Tuning an antibody Fv against a cupin barrel protein

A loop glutamine is the landmark of this site on the Cupin 2 conserved barrel domain-containing protein, and several heavy-chain residues of the starting antibody gather around it. All structures and binding effects here are computed estimates that only experiments could confirm.

Target sequence: MKVTRLFEDGNGQSHFEDVDIPLSDTEDIGRLSSVLQATGVIFRKTEGDYDFDWHPAPSRRLIVMLDGSVEITAGDGETRIFNTGDIVLAEDTQGRGHRSRAVDGKPRKSLFILLD

Starting Fv: VH: EVQLQESGPSLVKPSQTLSLTCSVTGDVIKIKAPSWIRKFPGNKLEYMGYINGAGDTAYHPSLKSRISITRDTSKNQHYLQLSSVTTEDTATYYCANLQLEYWGEGTLVTVSA VL: DIVLTQSPATLSVTPGDSVSLSCRASQSVADEFHWYQQKSHESPRLLIKYIILLASGIPSRFSGSGSGTDFTLSINSVETEDFGMYFCQQQNPKRTTFGGGTKLEIK

Predicted structure:
Amino acid sequence: MKVTRLFEDGNGQSHFEDVDIPLSDTEDIGRLSSVLQATGVIFRKTEGDYDFDWHPAPSRRLIVMLDGSVEITAGDGETRIFNTGDIVLAEDTQGRGHRSRAVDGKPRKSLFILLD
Amino acid sequence: EVQLQESGPSLVKPSQTLSLTCSVTGDVIKIKAPSWIRKFPGNKLEYMGYINGAGDTAYHPSLKSRISITRDTSKNQHYLQLSSVTTEDTATYYCANLQLEYWGEGTLVTVSA
Amino acid sequence: DIVLTQSPATLSVTPGDSVSLSCRASQSVADEFHWYQQKSHESPRLLIKYIILLASGIPSRFSGSGSGTDFTLSINSVETEDFGMYFCQQQNPKRTTFGGGTKLEIK
């Protein structure tokens, strides 16, 4: 199951990496990952004029797109658009961080799952 | 675990430069982006600034003409310099990580003639 | 900058009392709102992160609440180890600022 990882290199620059979450077959309930421990959940609605300059992720977290889209630019300059259903693992907590902004002037809804 | 320890002179004369060192031991990867905070007499806390893992700095506007935060990654040490000090710079100085989750023990610096 | 105003400045209580400490922001604050405890001769210790989440090792008698501009730290049945200074802090979307503190002291 595909997740986009946003991580820092040794020089404090962030990068995207595509990561596959391993899933194992079960008899009756489909394919499951290992249990991932979380410490909190934040529901977020972000307005269509959102444009936030370079900032680190406040903590290690999953960002789950529930509705709409977001544009994220990593420290290396790569830009990606994440749509409804996409999941980002943000781990860029100590370096330059990333930029994020709304797509097409539209609001979005997302879920932050805090992992630390 | 990770530990932070401030060190430097406890007494500085007005107009001199205050220089402090933050030494990080243990799980040093948790403190790649140190911050400096000070607590004045009367318990007021002021966030002074940071140096992040990429070497970018950000400083409190009232301090930016006098402050320098630097690092030596080979020694796991971070440095605060505050020039042209006055008695109003008397405070306990702390280093911490960027998220202010891990704090040093603090060091009292008195600025007095 | 966002100014955080804590009230009361001093709160005198008997162990076993339940108390609430207030922090008001000059502008709306998002989720990066945190509470710290500082006892005499110690460093600040993170108590509550992201408004409501207990930091590691913090007893369940502490809780946080609030949103927007009004935030509260509650201590259910104060213990003698709880006396000291309490600070609120915010970081997003503006530069990091702290409240002026509330001193919790024995009556």

Numbering runs sequentially along each chain. Binder residues are marked heavy or light, and all others belong to the target. At the start, the heavy chain surrounds that glutamine, Gln94, and its neighbors, while the light chain meets Phe52, Pro58 and strand residues including Ile42, Arg61 and Leu114. Each round is compared with the current lead, initially the starting Fv.

Round 1. What do heavy K32R in CDR-H1 and heavy G53A in CDR-H2 do together? Prediction: Computed binding goes up, and the pair is carried forward. Like the lysine before it, heavy Arg32 lies against Gln94 and hydrogen-bonds to it through its own backbone. Heavy Ala53 keeps the glycine's backbone-to-backbone bond with Gln94 and adds packing, while light Leu53 loosens from Gly40. The new methyl group may make a snugger seat for the glutamine, though neither mutation is tested alone.

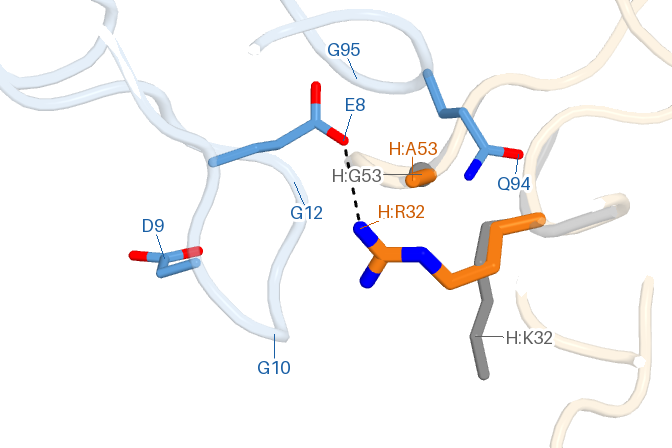
Heavy K32R and G53A near target Glu8, Gln94 and Gly95, with old side chains in gray, new ones in orange and target residues in blue. Here and below, any dashes link polar atoms that lie close in one sampled model; the text goes by what most predictions agree on, which may be fewer bonds.

Round 2. How does the lead respond to heavy K30E with heavy L98F in CDR-H3? Prediction: Computed binding goes down sharply, and the complex cannot be modelled reliably. In the lead, heavy Lys30 only grazes Gln94, and heavy Leu98 just brushes Pro56 and Thr93. Such faint contacts do not explain the drop, which could stem from the reversed charge, the bulkier ring or both.

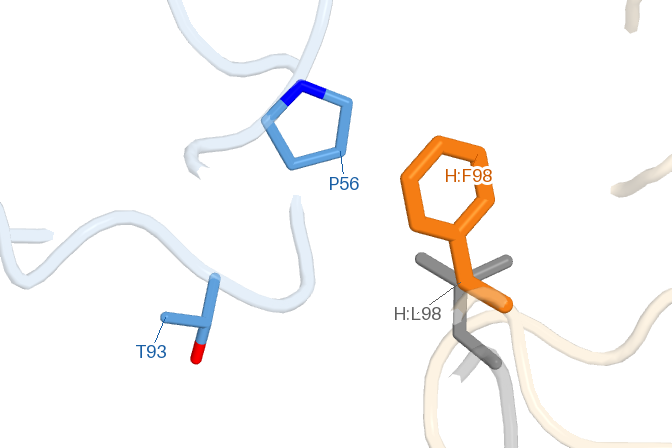
Heavy L98F beside target Pro56 and Thr93.

Round 3. What happens with heavy R32D alone? Prediction: It is predicted to diminish binding greatly, leaving the antibody's placement uncertain. The lead's arginine runs along Gln94, close to the acidic Glu8 and Asp9. Aspartate is probably too short to supply the same packing, and its negative charge may be repelled there.

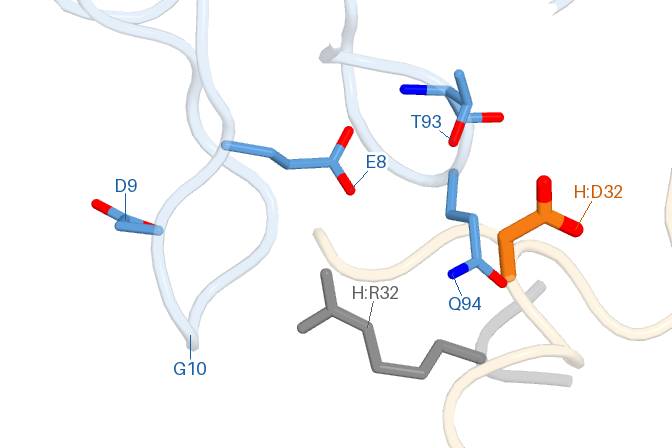
Heavy R32D overlaid on the lead's pose, with target Glu8, Asp9 and Gln94.

Round 4. What comes of heavy K30S plus light Y50D in CDR-L2? Prediction: Computed binding goes down, and the lead stands. Heavy Ser30 skims Gln94 just as the lysine does. Light Tyr50 hydrogen-bonds to Ser59 and Arg61 and rests on Leu114, whereas aspartate keeps only a faint touch on Leu114. Light Asp31 gains a salt bridge with Arg61 and light Asn92 meets Phe52, apparently without making up the loss. A charged group may be a poor neighbor for the leucine, but the serine could share the blame.

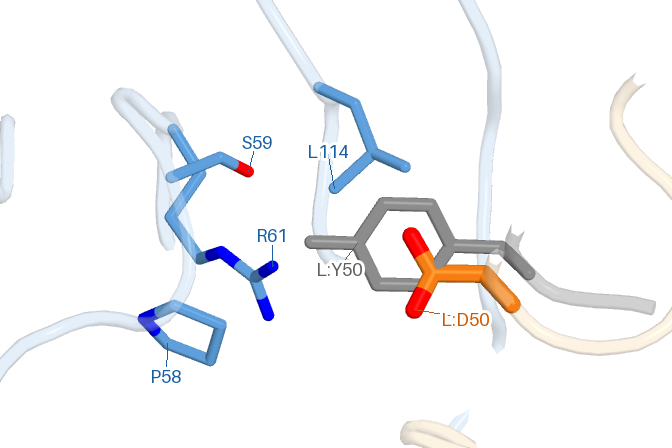
Light Y50D among target Pro58, Ser59, Arg61 and Leu114.

Round 5. How do heavy A54G and heavy Q99S fare as a pair? Prediction: They are predicted to diminish binding severely, and no dependable binding mode emerges. In the lead, heavy Ala54 nestles against Gly12 and Arg96, and heavy Gln99 hydrogen-bonds to the backbone of Thr93. Glycine removes the methyl group and serine may not reach that backbone, so either could be responsible.

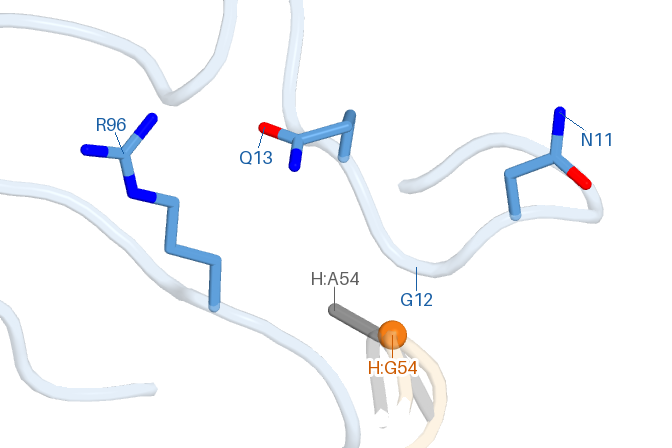
Heavy A54G on the lead's pose, near target Asn11, Gly12, Gln13 and Arg96.

Round 6. What if heavy R32Y is combined with heavy A53G? Prediction: Computed binding goes down steeply, with no trustworthy model of the complex. Both of the lead's residues hydrogen-bond to Gln94 through their backbones and press against it. Glycine at heavy 53 is compatible with the starting complex, so suspicion falls more on the tyrosine, which replaces a flexible cation with a rigid, neutral ring.

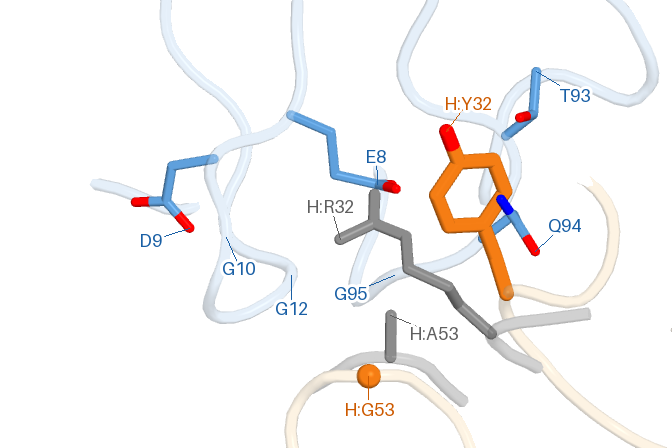
Heavy R32Y and A53G superimposed on the lead's pose, around target Glu8, Asp9, Gln94 and Gly95.

Round 7. What is the effect of heavy K30W with heavy A53F? Prediction: Computed binding goes down by a wide margin, and the Fv cannot be placed with confidence. Heavy Lys30 is peripheral in the lead, but heavy Ala53 sits close enough to Gln94 for their backbones to bond. A phenyl ring could force them apart, although the tryptophan may also interfere.

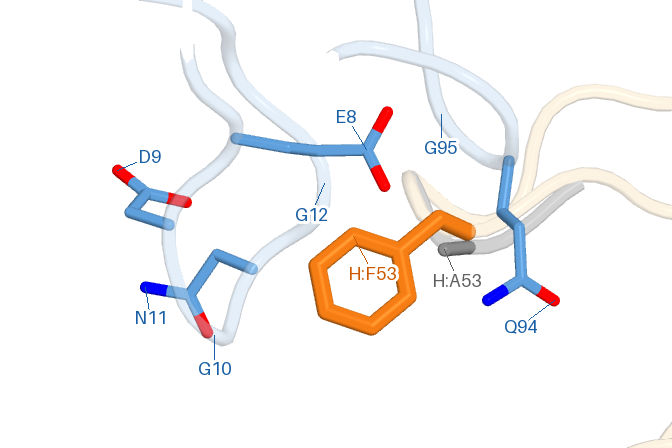
Heavy A53F set on the lead's pose, beside target Gly10, Gly12, Gln94 and Gly95.

Round 8. What does heavy A33T do by itself? Prediction: This single mutation is predicted to diminish binding drastically, and the docking becomes unreliable. The lead's alanine lies directly against Gln94. Threonine branches right next to the backbone, so the likely reading is that this spot has room for little more than a methyl group.

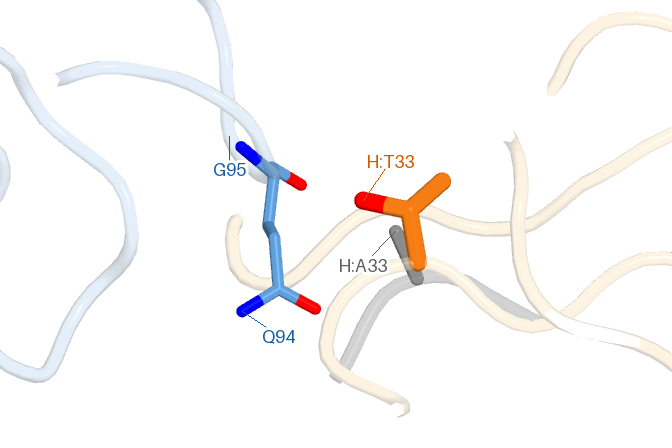
Heavy A33T laid onto the lead's pose, next to target Gln94 and Gly95.

Round 9. Where does heavy R32G take the design? Prediction: Computed binding goes down a long way, and no convincing complex forms in the model. Glycine could in principle keep the backbone bond to Gln94, but it has no side chain to lay against it. Together with the aspartate result, this suggests that the arginine's length, and perhaps its charge, matter.

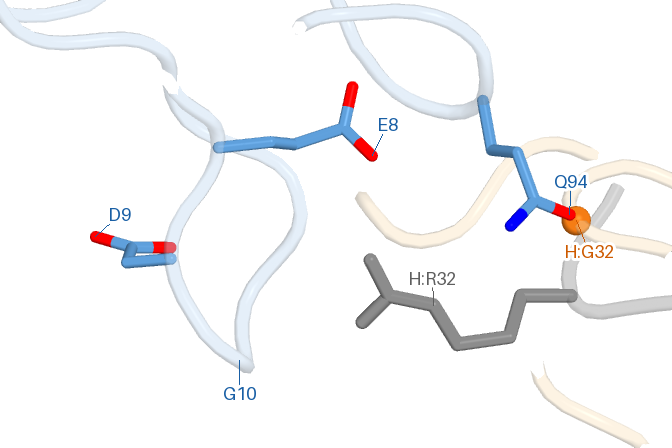
Heavy R32G in the lead's pose, with target Glu8, Asp9, Gly10 and Gln94.

Round 10. What follows from pairing heavy R32Y with heavy Q99Y? Prediction: The pair is predicted to diminish binding strongly, leaving the orientation unresolved. It replaces both the arginine that lines Gln94 and the glutamine that bonds to Thr93. Rigid rings may be unable to follow these flexible side chains, though their separate effects are unknown.

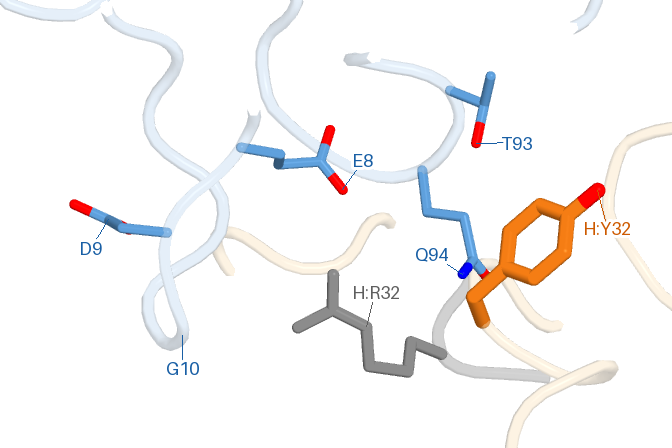
Heavy R32Y overlaid on the lead's pose, near target Glu8, Thr93 and Gln94.

Round 11. How does heavy L98R play out? Prediction: Computed binding goes down substantially, so the lead is unchanged. The leucine is only in glancing contact with Pro56 and Thr93, while the arginine leans firmly on Pro56. Light Asp31 gains a salt bridge with Arg61, and heavy Ala54 loses its contact with Arg96. These shifts hardly account for so large a drop, but a partly buried charge might.

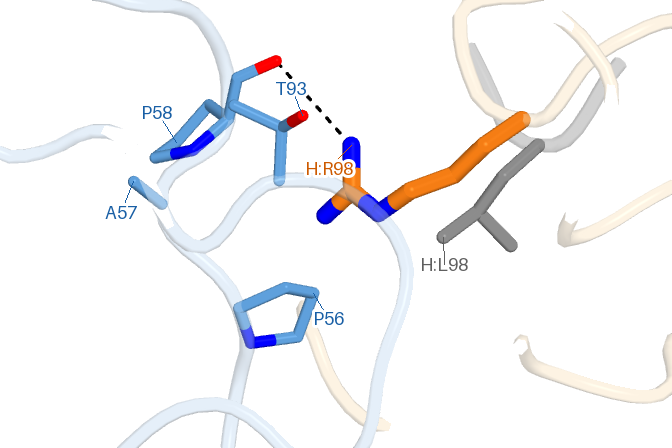
Heavy L98R alongside target Pro56, Ala57, Pro58 and Thr93.

Round 12. What about heavy K30A with light D31G in CDR-L1? Prediction: Computed binding goes down markedly, and the modelled arrangement is too uncertain to read. In the lead, heavy Lys30 scarcely reaches Gln94, while light Asp31 rests against Ile42. Glycine would remove that contact and an acid near Arg61, and might loosen the loop, but the alanine cannot be ruled out.

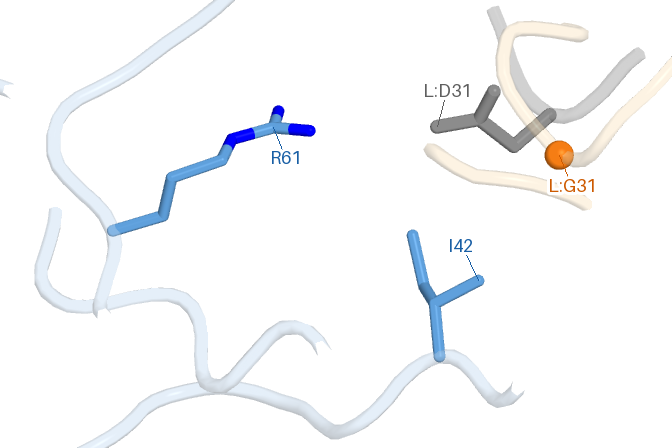
Light D31G with target Ile42 and Arg61.

Round 13. What results from light L53I in CDR-L2 and light P93F in CDR-L3? Prediction: Together they are predicted to boost binding, giving a new lead. Light Leu53 only skirts Thr39, Gly40 and Leu114, whereas isoleucine settles against Thr39. Light Pro93 makes marginal contact with Phe52 in the outgoing lead, and phenylalanine engages it properly. Both plausibly fill loose spots with nonpolar surface, so they share the credit.

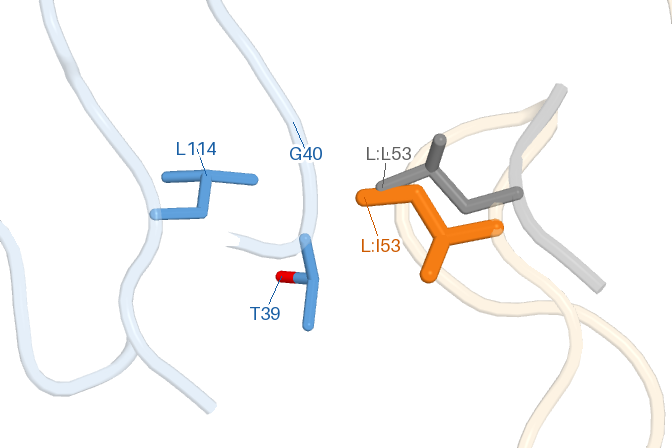
Light L53I near target Thr39, Gly40 and Leu114.

Round 14. What does light Y50N do on its own? Prediction: Computed binding goes up, and the mutation joins the lead. By this stage the tyrosine rests on Leu114 without its earlier hydrogen bonds. Asparagine keeps that packing, and light Glu32 gains a salt bridge with Arg61, perhaps because the smaller side chain makes room. Unlike the aspartate of round 4, the neutral amide stays close to the leucine.

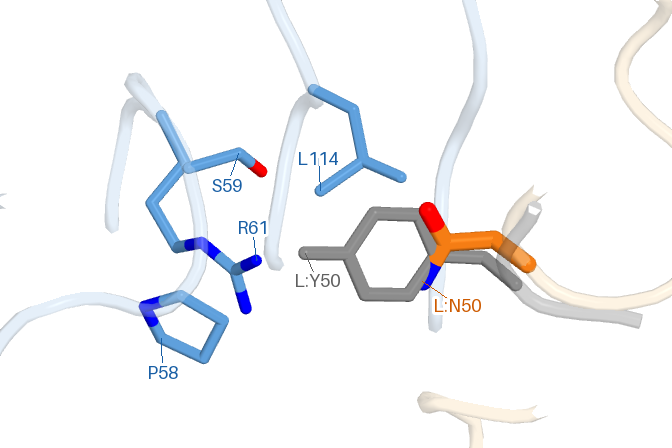
Light Y50N among target Pro58, Ser59, Arg61 and Leu114.

Round 15. How do heavy A54Y and heavy Q99V affect the lead? Prediction: They are predicted to diminish binding greatly, and no credible docking results. Heavy Ala54 fits against Gly12 and Arg96, where tyrosine may be too large. Heavy Gln99 now hydrogen-bonds to the backbones of Pro58 and Thr93, which a valine side chain cannot do. Either change could cause the drop.

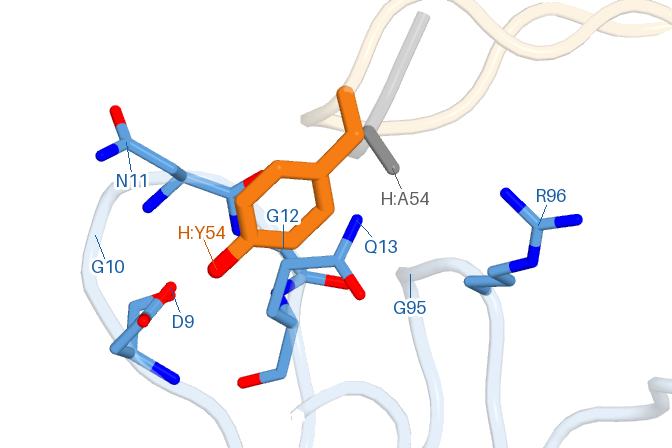
Heavy A54Y placed on the lead's pose, with target Asn11, Gly12, Gly95 and Arg96.

The best design overall is the lead from round 14, carrying heavy K32R and G53A with light Y50N, L53I and P93F. Its computed binding is far above that of the start, and its interface is modelled with confidence.

Final Fv: VH: EVQLQESGPSLVKPSQTLSLTCSVTGDVIKIRAPSWIRKFPGNKLEYMGYINAAGDTAYHPSLKSRISITRDTSKNQHYLQLSSVTTEDTATYYCANLQLEYWGEGTLVTVSA VL: DIVLTQSPATLSVTPGDSVSLSCRASQSVADEFHWYQQKSHESPRLLIKNIIILASGIPSRFSGSGSGTDFTLSINSVETEDFGMYFCQQQNFKRTTFGGGTKLEIK

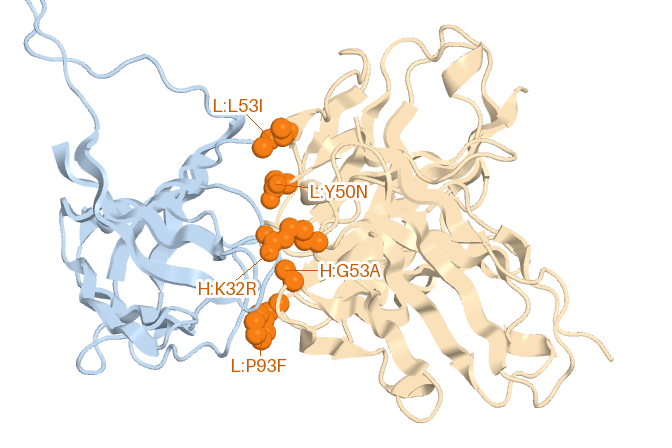
The whole final complex, with the target in pale blue, the binder in pale orange and side chains that differ from the start as orange spheres.

What does this target want from a binder? The predictions favor a close fit around Gln94, with backbone hydrogen bonds from heavy Ile29, Arg32 and Ala53, and with heavy Asn52 bonding to neighboring Gly95. Heavy 32 suits a long, positive side chain: in the final model its arginine also forms a salt bridge with Glu8 and bonds to the backbones of Asp9 and Gly10. Alanine fits at heavy 33, 53 and 54, and glutamine at heavy 99 reaches the target's backbone, though the evidence for 53, 54 and 99 comes only from paired mutations.

On the light chain, the predictions favor a small neutral amide at 50 beside Leu114, an acid at 32 for Arg61, and keeping Asp31 against Ile42. They also favor the pairing of isoleucine at light 53, on Thr39, with phenylalanine at light 93, which ends up covering Phe52 through His55. They argue against aspartate or glycine at heavy 32, threonine at heavy 33 and arginine at heavy 98, and more tentatively against aromatic rings in the heavy-chain loops around Gln94.